The target is an alkylmercury lyase family protein from Actinomycetota, possibly a single domain of it.

Target sequence: MDEHDLQLRRALLEAFAAGAPLPEADYRSLAAQHVVALDDDGRVLMAHPFANHTAGARVDCGGRTWWGNCAWDAFGIVAALGLQDATITAQGVTLPRDGDAVFGVLVPASHWWDDIAFT

Starting binder: RLFDRRPVVIRLGRLRPRIGESRTVTVNVSPNIEVTVTQRRDPDDGEIYVYRRFRIIPPSPGYFPEVYYTEDGELEIIVYR

Every structure and outcome here is computed, so a prediction, not an experiment, decides how each mutant fares.

## Mutant 1: D4N

We begin in the binder's N-terminal loop, where Asp4 only grazes the target's Arg10. The modelled interface after D4N is plausibly as stable as before. Asn4 grazes the same arginine, so the negative charge probably contributes little. The starting design remains the parent sequence, our best so far.

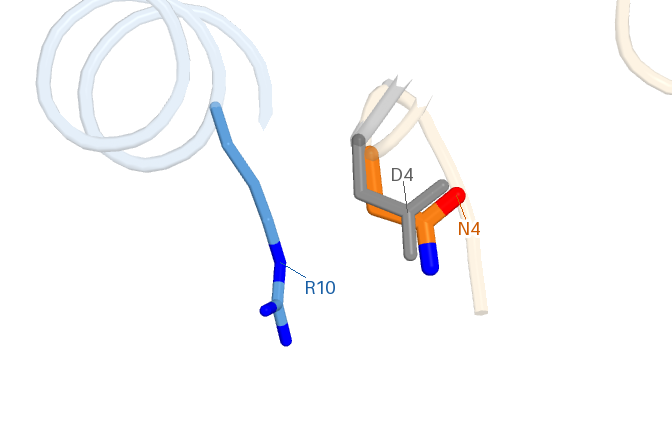
D4N beside the target's Arg10, with the old side chain gray, the new one orange and target residues blue. Here and below, any dashes link polar atoms that lie close in one sampled model; the discussion ignores those that don't recur across predictions.

## Mutant 2: F3Y/R52A

The binder's Phe3 rests against the target's Arg10, Leu13, Glu14 and Ala80, and its backbone hydrogen-bonds to Arg9. Binder Arg52, in strand 4, lies against target Trp72 and Phe103.

With F3Y/R52A, predicted binding comes out far weaker than for the parent sequence. Tyr3 turns toward the target's His48 and Pro49 and hydrogen-bonds to the Gly76 backbone. Ala52 keeps a backbone bond to target Phe103 but loses Trp72. Either the displaced ring or the shortened side chain could be responsible, and we keep neither.

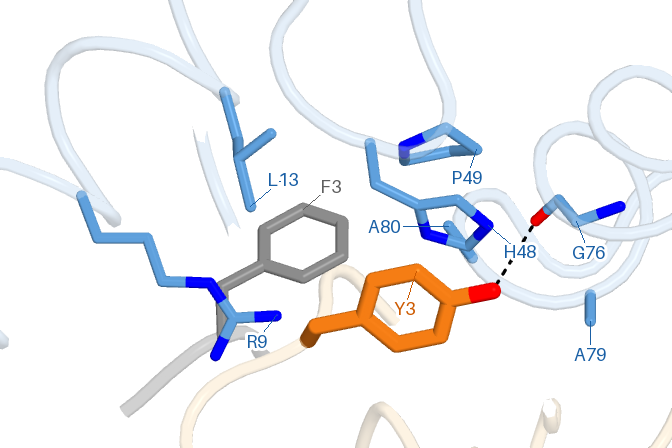
F3Y among target residues including Leu13, His48, Pro49, Gly76 and Ala80.

## Mutant 3: L2R

Leu2, in the binder's N-terminal loop, just brushes the target's Arg10, Glu14 and Ala80. Following L2R, the binder is predicted to bind more strongly.

Arg2 forms a salt bridge with target Glu14, and its backbone hydrogen-bonds to Arg10. A long, positive side chain suits this charged helix surface, which likely outweighs the contacts lost at binder Ile48, Tyr49 and Tyr68. L2R joins the parent sequence.

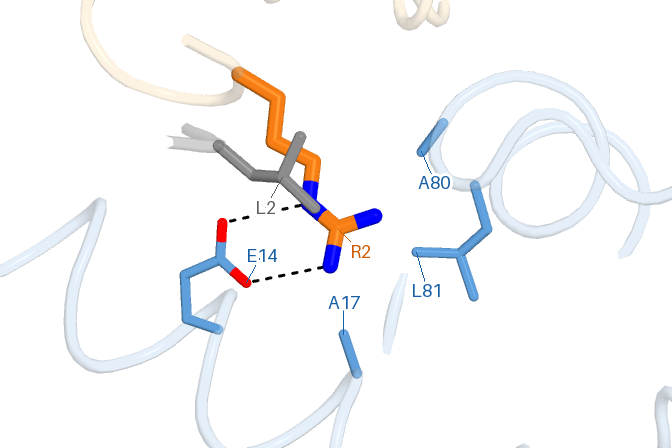
L2R with the target's Glu14, Ala17, Ala80 and Leu81.

## Mutant 4: F3W/Y49R

Binder Phe3 sits against the target's Arg10, Leu13, Glu14 and Ala80, while Tyr49, in strand 4, now makes no lasting contact. In our computational screen, F3W/Y49R is predicted to strengthen binding.

The binder repositions, and Trp3 covers the target's Leu13, Glu14, Ala17, Ala80 and Leu81. Arg49 stays clear of the target. The larger ring plausibly fills this mostly hydrophobic patch better, though the substitutions are not tested separately. Both are carried forward.

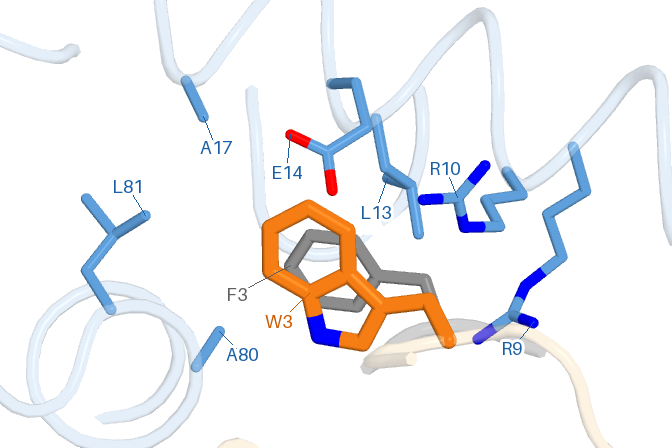
F3W with target residues including Leu13, Glu14, Ala17, Ala80 and Leu81.

## Mutant 5: R55Q/I56V

In the binder's strand 4, Arg55 leans on target Val102, and Ile56 on Val78 and Ala79. The binder bearing R55Q/I56V is expected to engage the target much less tightly than the parent sequence does.

In a shifted pose, Gln55 only skims target Gly99, and Val56 retains Ala79 but not Val78. Both side chains are shorter, so lost reach is a reasonable explanation. We discard the pair.

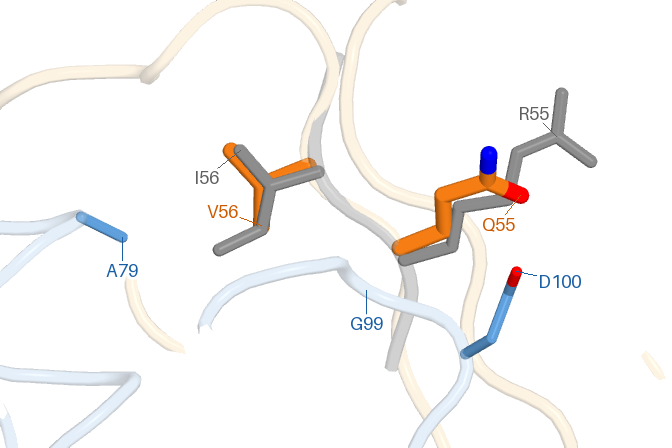
R55Q/I56V near the target's Ala79, Gly99 and Asp100, with the old binder laid onto the new pose.

## Mutant 6: P58Y/F64E

Binder Pro58, in a loop, touches target Gln84. Binder Phe64, in strand 5, nestles among the target's His48, Pro49, Gly76 and Ala80. With P58Y/F64E, the predicted association seems to deteriorate sharply.

The mutant cannot be placed reliably, so we cannot read its contacts. Burying a carboxylate in a largely nonpolar site should be costly, but losing the proline may also matter. The parent sequence stands.

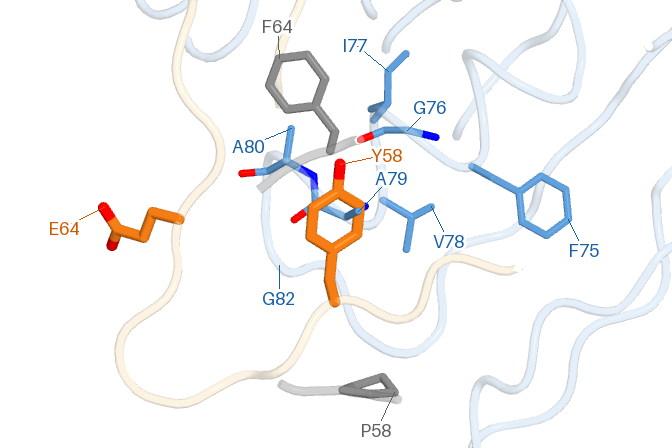
P58Y/F64E laid onto the earlier design's pose, near target residues including Gly76, Ala79 and Ala80.

## Mutant 7: R53Y/S60K

The binder's Arg53, in strand 4, grazes target Trp72. Its loop residue Ser60 touches target Ala79 and hydrogen-bonds to that residue's backbone. The modelled interface after R53Y/S60K is plausibly much less stable.

Tyr53 still only grazes Trp72, while Lys60 loses the hydrogen bond. A small hydroxyl may suit this close approach better than a long, charged chain, although the tyrosine could share the blame. Neither is kept.

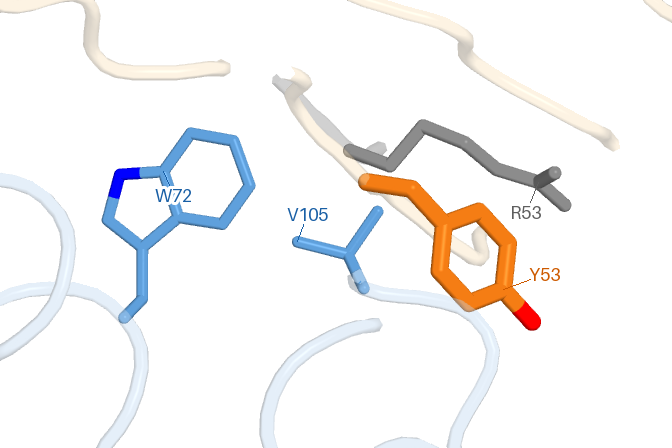
R53Y with the target's Trp72 and Val105.

## Mutant 8: I57W/V67N

Binder Ile57, in a loop, has no persistent partner, while Val67, in strand 5, rests on target Trp72. With I57W/V67N, computed binding comes out far weaker than for the parent sequence, and we drop both.

No dependable pose emerges. Asparagine is more polar than valine and less suited to a strand, so it may disturb the Trp72 contact. The bulky Trp57 is another possible cause.

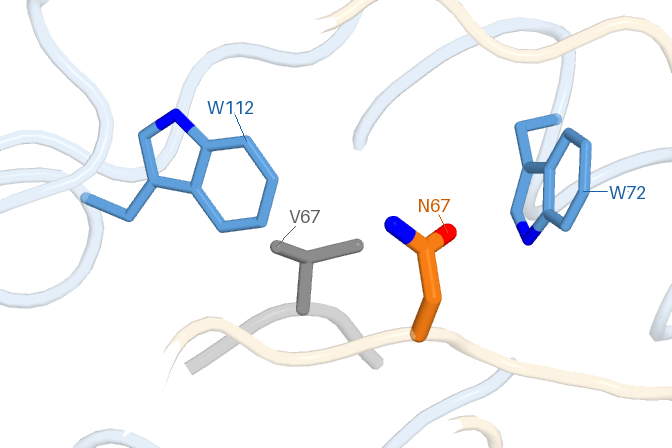
V67N with the target's Trp72 and Trp112.

## Mutant 9: S60M/G62V

In the loop before strand 5, binder Ser60 hydrogen-bonds to the backbone of target Ala79, and Gly62 lightly touches Ala79 and Ala80. Following S60M/G62V, the binder is predicted to bind more weakly, so the parent sequence stays.

The pose moves, with Met60 meeting target Phe75 and Val62 skimming Ala79. Like lysine, methionine loses the serine's hydrogen bond. Valine may also restrict a turn that glycine allows.

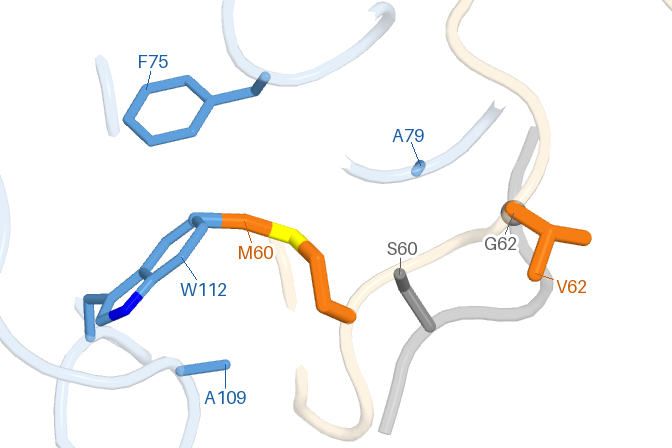
S60M/G62V near the target's Phe75, Ala79, Ala109 and Trp112, with the old binder laid onto the new pose.

## Mutant 10: R2K/Y69R

Binder Arg2 holds the salt bridge to target Glu14 and a backbone bond to Arg10. Binder Tyr69, in strand 5, has no regular contact. Our screen predicts that R2K/Y69R greatly weakens binding.

The binder shifts, and Lys2 trades those interactions for target Ala80. Binder Trp3 loses target Ala80 and Leu81, while Arg69 finds no partner. Positive charge alone may not suffice at position 2, though Y69R clouds that inference. We keep neither.

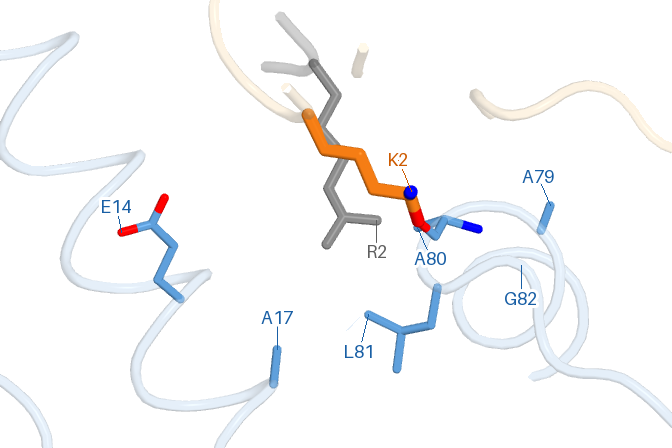
R2K with target residues including Glu14, Ala17, Ala80 and Leu81.

## Mutant 11: R52N/P65L

Binder Arg52 lies against the target's Trp72 and Trp112, and the backbone of binder Pro65, in strand 5, hydrogen-bonds to Trp72. The binder bearing R52N/P65L is expected to engage the target far less tightly than the parent sequence does.

Both new residues touch Trp72 and the hydrogen bond survives, but the pose changes and binder Arg6 loses target Met1 and Leu6. Losing the long cation or the rigid proline might unsettle the fit. Both substitutions are set aside.

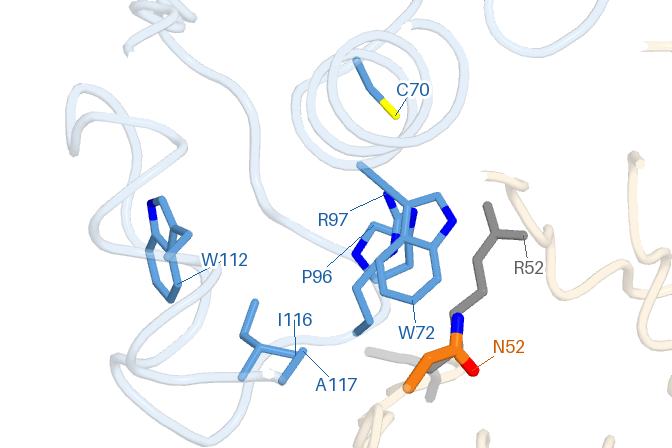
R52N with target residues including Cys70, Trp72 and Trp112.

## Mutant 12: R55Y/V67H

Binder Arg55 contacts target Val102, and binder Val67 contacts Trp72. With R55Y/V67H, the modelled association seems to deteriorate badly, and the parent sequence is unchanged.

The placement is too uncertain to show contacts. Histidine, like asparagine, puts polarity where valine met the tryptophan ring. Tyrosine, like glutamine, removes a positive charge near target Asp100. Either could matter.

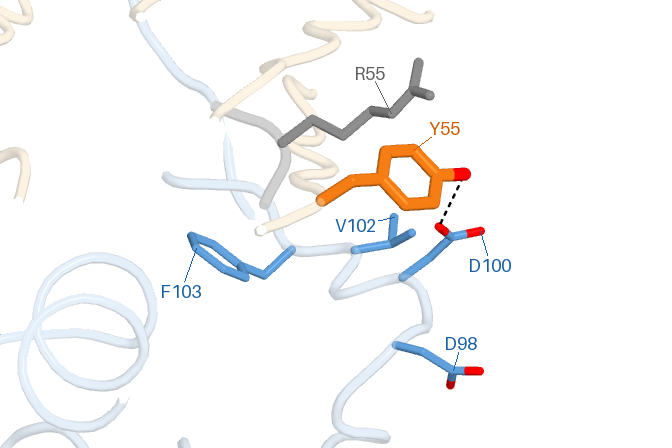
R55Y with the target's Asp98, Asp100, Val102 and Phe103.

## Mutant 13: R5H/F54E

The binder's loop residue Arg5 brushes target Leu6 and Arg9. Its Phe54, in strand 4, sits against the target's Trp72, Phe75 and Gly76. The computed interface after R5H/F54E is plausibly far less stable.

There is no trustworthy pose. Glutamate is the likelier culprit, since it puts a charge into an aromatic cluster, but its effect is not isolated. We retain neither.

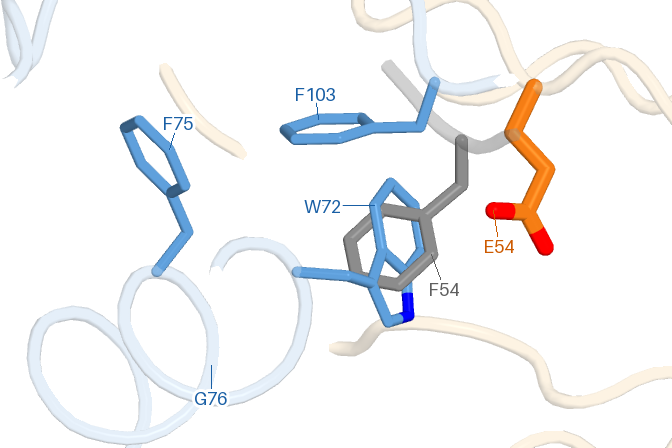
F54E with the target's Trp72, Phe75, Gly76 and Phe103.

## Mutant 14: R52W/R53M

In strand 4, binder Arg52 contacts the target's Trp72 and Trp112, and binder Arg53 grazes Trp72. With R52W/R53M, predicted binding comes out much weaker than for the parent sequence.

This mutant has no clear placement either. Tryptophan may crowd the target's rings, and the pair removes positive charge facing an acidic target. We leave both behind.

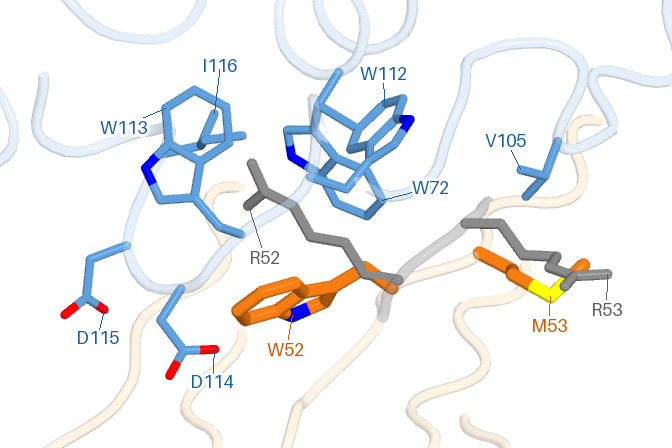
R52W/R53M laid onto the earlier design's pose, near target residues including Trp72, Trp112 and Asp114.

## Mutant 15: R5S/F64K

Binder Arg5 has only glancing contact with target Leu6 and Arg9, while binder Phe64 occupies the site lined by the target's His48, Pro49, Gly76 and Ala80. Following R5S/F64K, the binder is predicted to bind far more weakly.

The prediction settles on no convincing pose. Both charges have now fared poorly at position 64, suggesting a nonpolar site, though each came with a second substitution. The parent sequence stays.

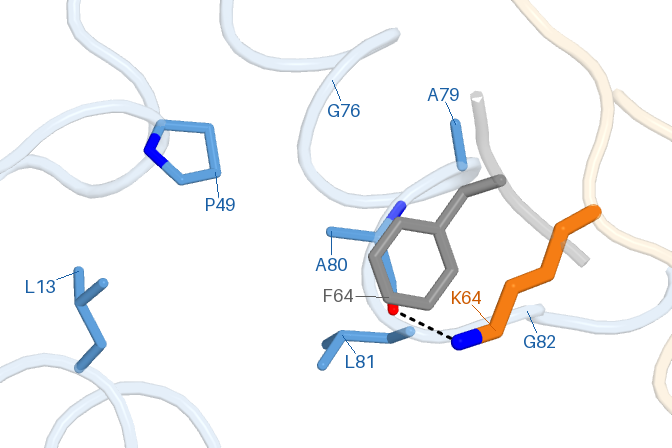
F64K with target residues including Leu13, Pro49, Gly76 and Ala80.

## Mutant 16: R52M/E66Y

Binder Arg52 rests on the target's Trp72 and Trp112. Binder Glu66, in strand 5, hydrogen-bonds to Trp72 but sits near the like-charged Asp73. In our screen, R52M/E66Y is predicted to weaken binding greatly.

Met52 touches target Trp72 and Val105 and makes a backbone bond with Phe103, and Tyr66 meets His48, Trp72 and Asp73. But the Glu66 hydrogen bond is gone, the pose shifts, and binder Phe54 loses target Phe75 and Gly76. Those losses apparently outweigh any relief from repulsion, and neither substitution is kept.

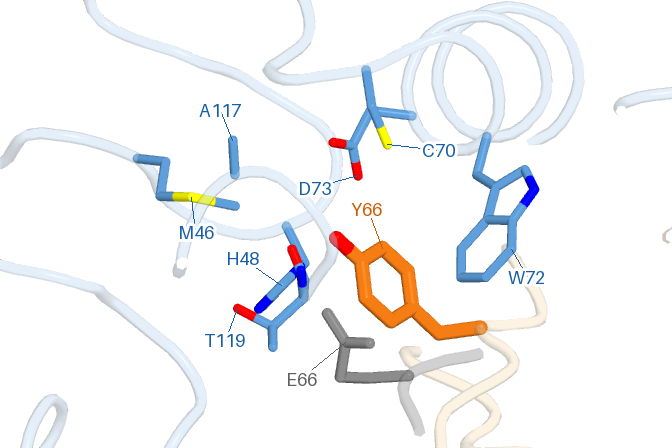
E66Y with target residues including His48, Trp72 and Asp73.

## Mutant 17: Y63K

Tyr63, in the binder's loop before strand 5, makes only slight contact with target Ala79 and Ala80. The binder bearing Y63K is expected to engage the target far less tightly than the parent sequence does, so we keep tyrosine.

No reliable pose is found, and such slight contacts do not explain the result. Perhaps the ring supports the loop that positions binder Phe64.

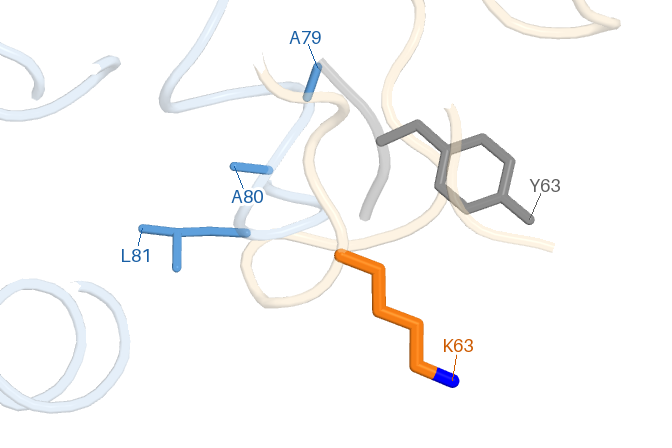
Y63K laid onto the earlier design's pose, beside the target's Ala79, Ala80 and Leu81.

## Mutant 18: R52K/E71R

Binder Arg52 lies against the target's Trp72 and Trp112, while Glu71, in a binder loop, has no stable contact. With R52K/E71R, the predicted association seems to improve, and both join the parent sequence.

Lys52 retains target Trp72, Arg71 grazes Ala117 and Phe118, and binder Glu66 now also rests against Trp72. These small changes hardly explain the gain. Lysine preserves the long cation that the other substitutions at 52 removed, and E71R may better complement the acidic target, but we cannot divide the credit.

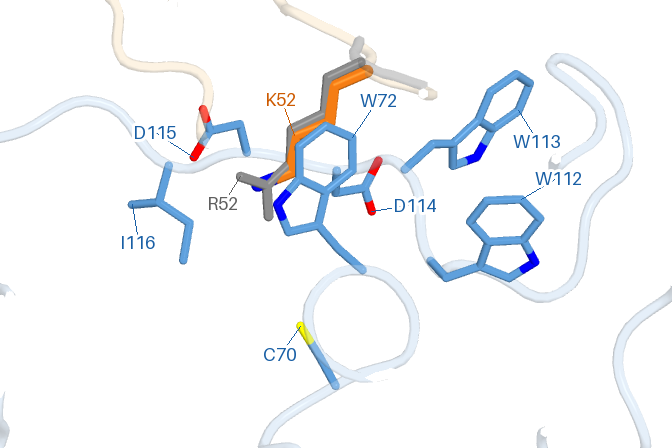
R52K with target residues including Trp72, Trp112, Asp114 and Asp115.

## Mutant 19: F64V

The binder's Phe64 fills the space between the target's His48, Pro49, Gly76 and Ala80. The modelled interface after F64V is plausibly much less stable, so phenylalanine stays.

Val64 reaches target Trp72 and Gly76 in a shifted pose, and binder Lys52, Phe54 and Ile56 lose target Trp72, Phe75 and Val78, respectively. This substitution comes alone, and it suggests that being nonpolar is not enough here: the site needs the ring's size or shape too.

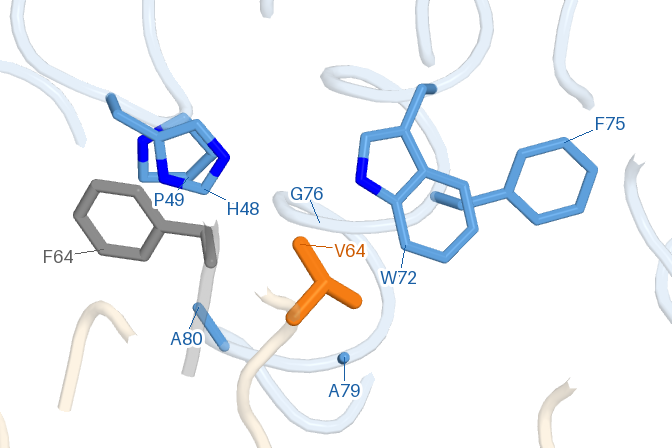
F64V with target residues including His48, Pro49, Trp72, Gly76 and Ala80.

## The design and its target

The best design is mutant 18, carrying L2R/F3W/Y49R/R52K/E71R. It is predicted to bind far more strongly than the starting design, with a confidently modelled interface.

Final binder: RRWDRRPVVIRLGRLRPRIGESRTVTVNVSPNIEVTVTQRRDPDDGEIRVYKRFRIIPPSPGYFPEVYYTRDGELEIIVYR

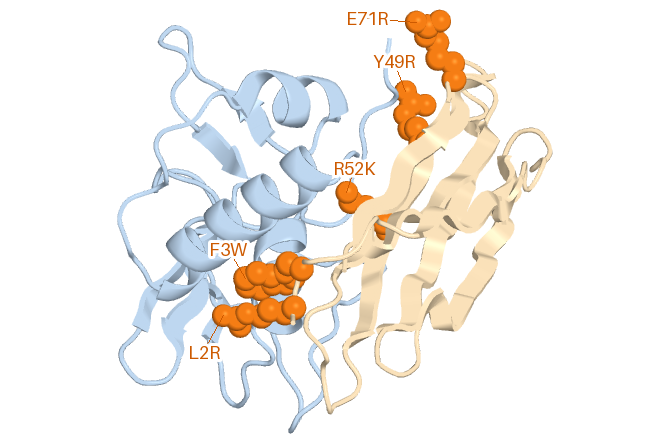
The whole final complex, with the target pale blue, the binder pale orange and the side chains that differ from the start as orange spheres.

So what does this target want? The predictions favor a binder that covers the helix from target Trp72 to Leu81 with large nonpolar side chains: phenylalanine at binder positions 54 and 64, supported by Ile56 and Val67. At the binder's N-terminus, they favor arginine at 2, pairing with target Glu14, and tryptophan at 3, over the patch around target Leu13 and Leu81.

Around that core, they favor a long cation at binder position 52 and the hydrogen bonds from binder Ser60 to target Ala79 and from binder Pro65 and Glu66 to target Trp72. Binder Tyr63 is worth keeping despite its slight contact, while position 4 tolerates asparagine.

They argue against charge at binder positions 54 and 64, a small side chain at 64, polarity at 67 and long side chains at 60. The evidence is firmest for Arg2, Tyr63 and Phe64, where substitutions were tried alone; the other preferences are inferred from pairs.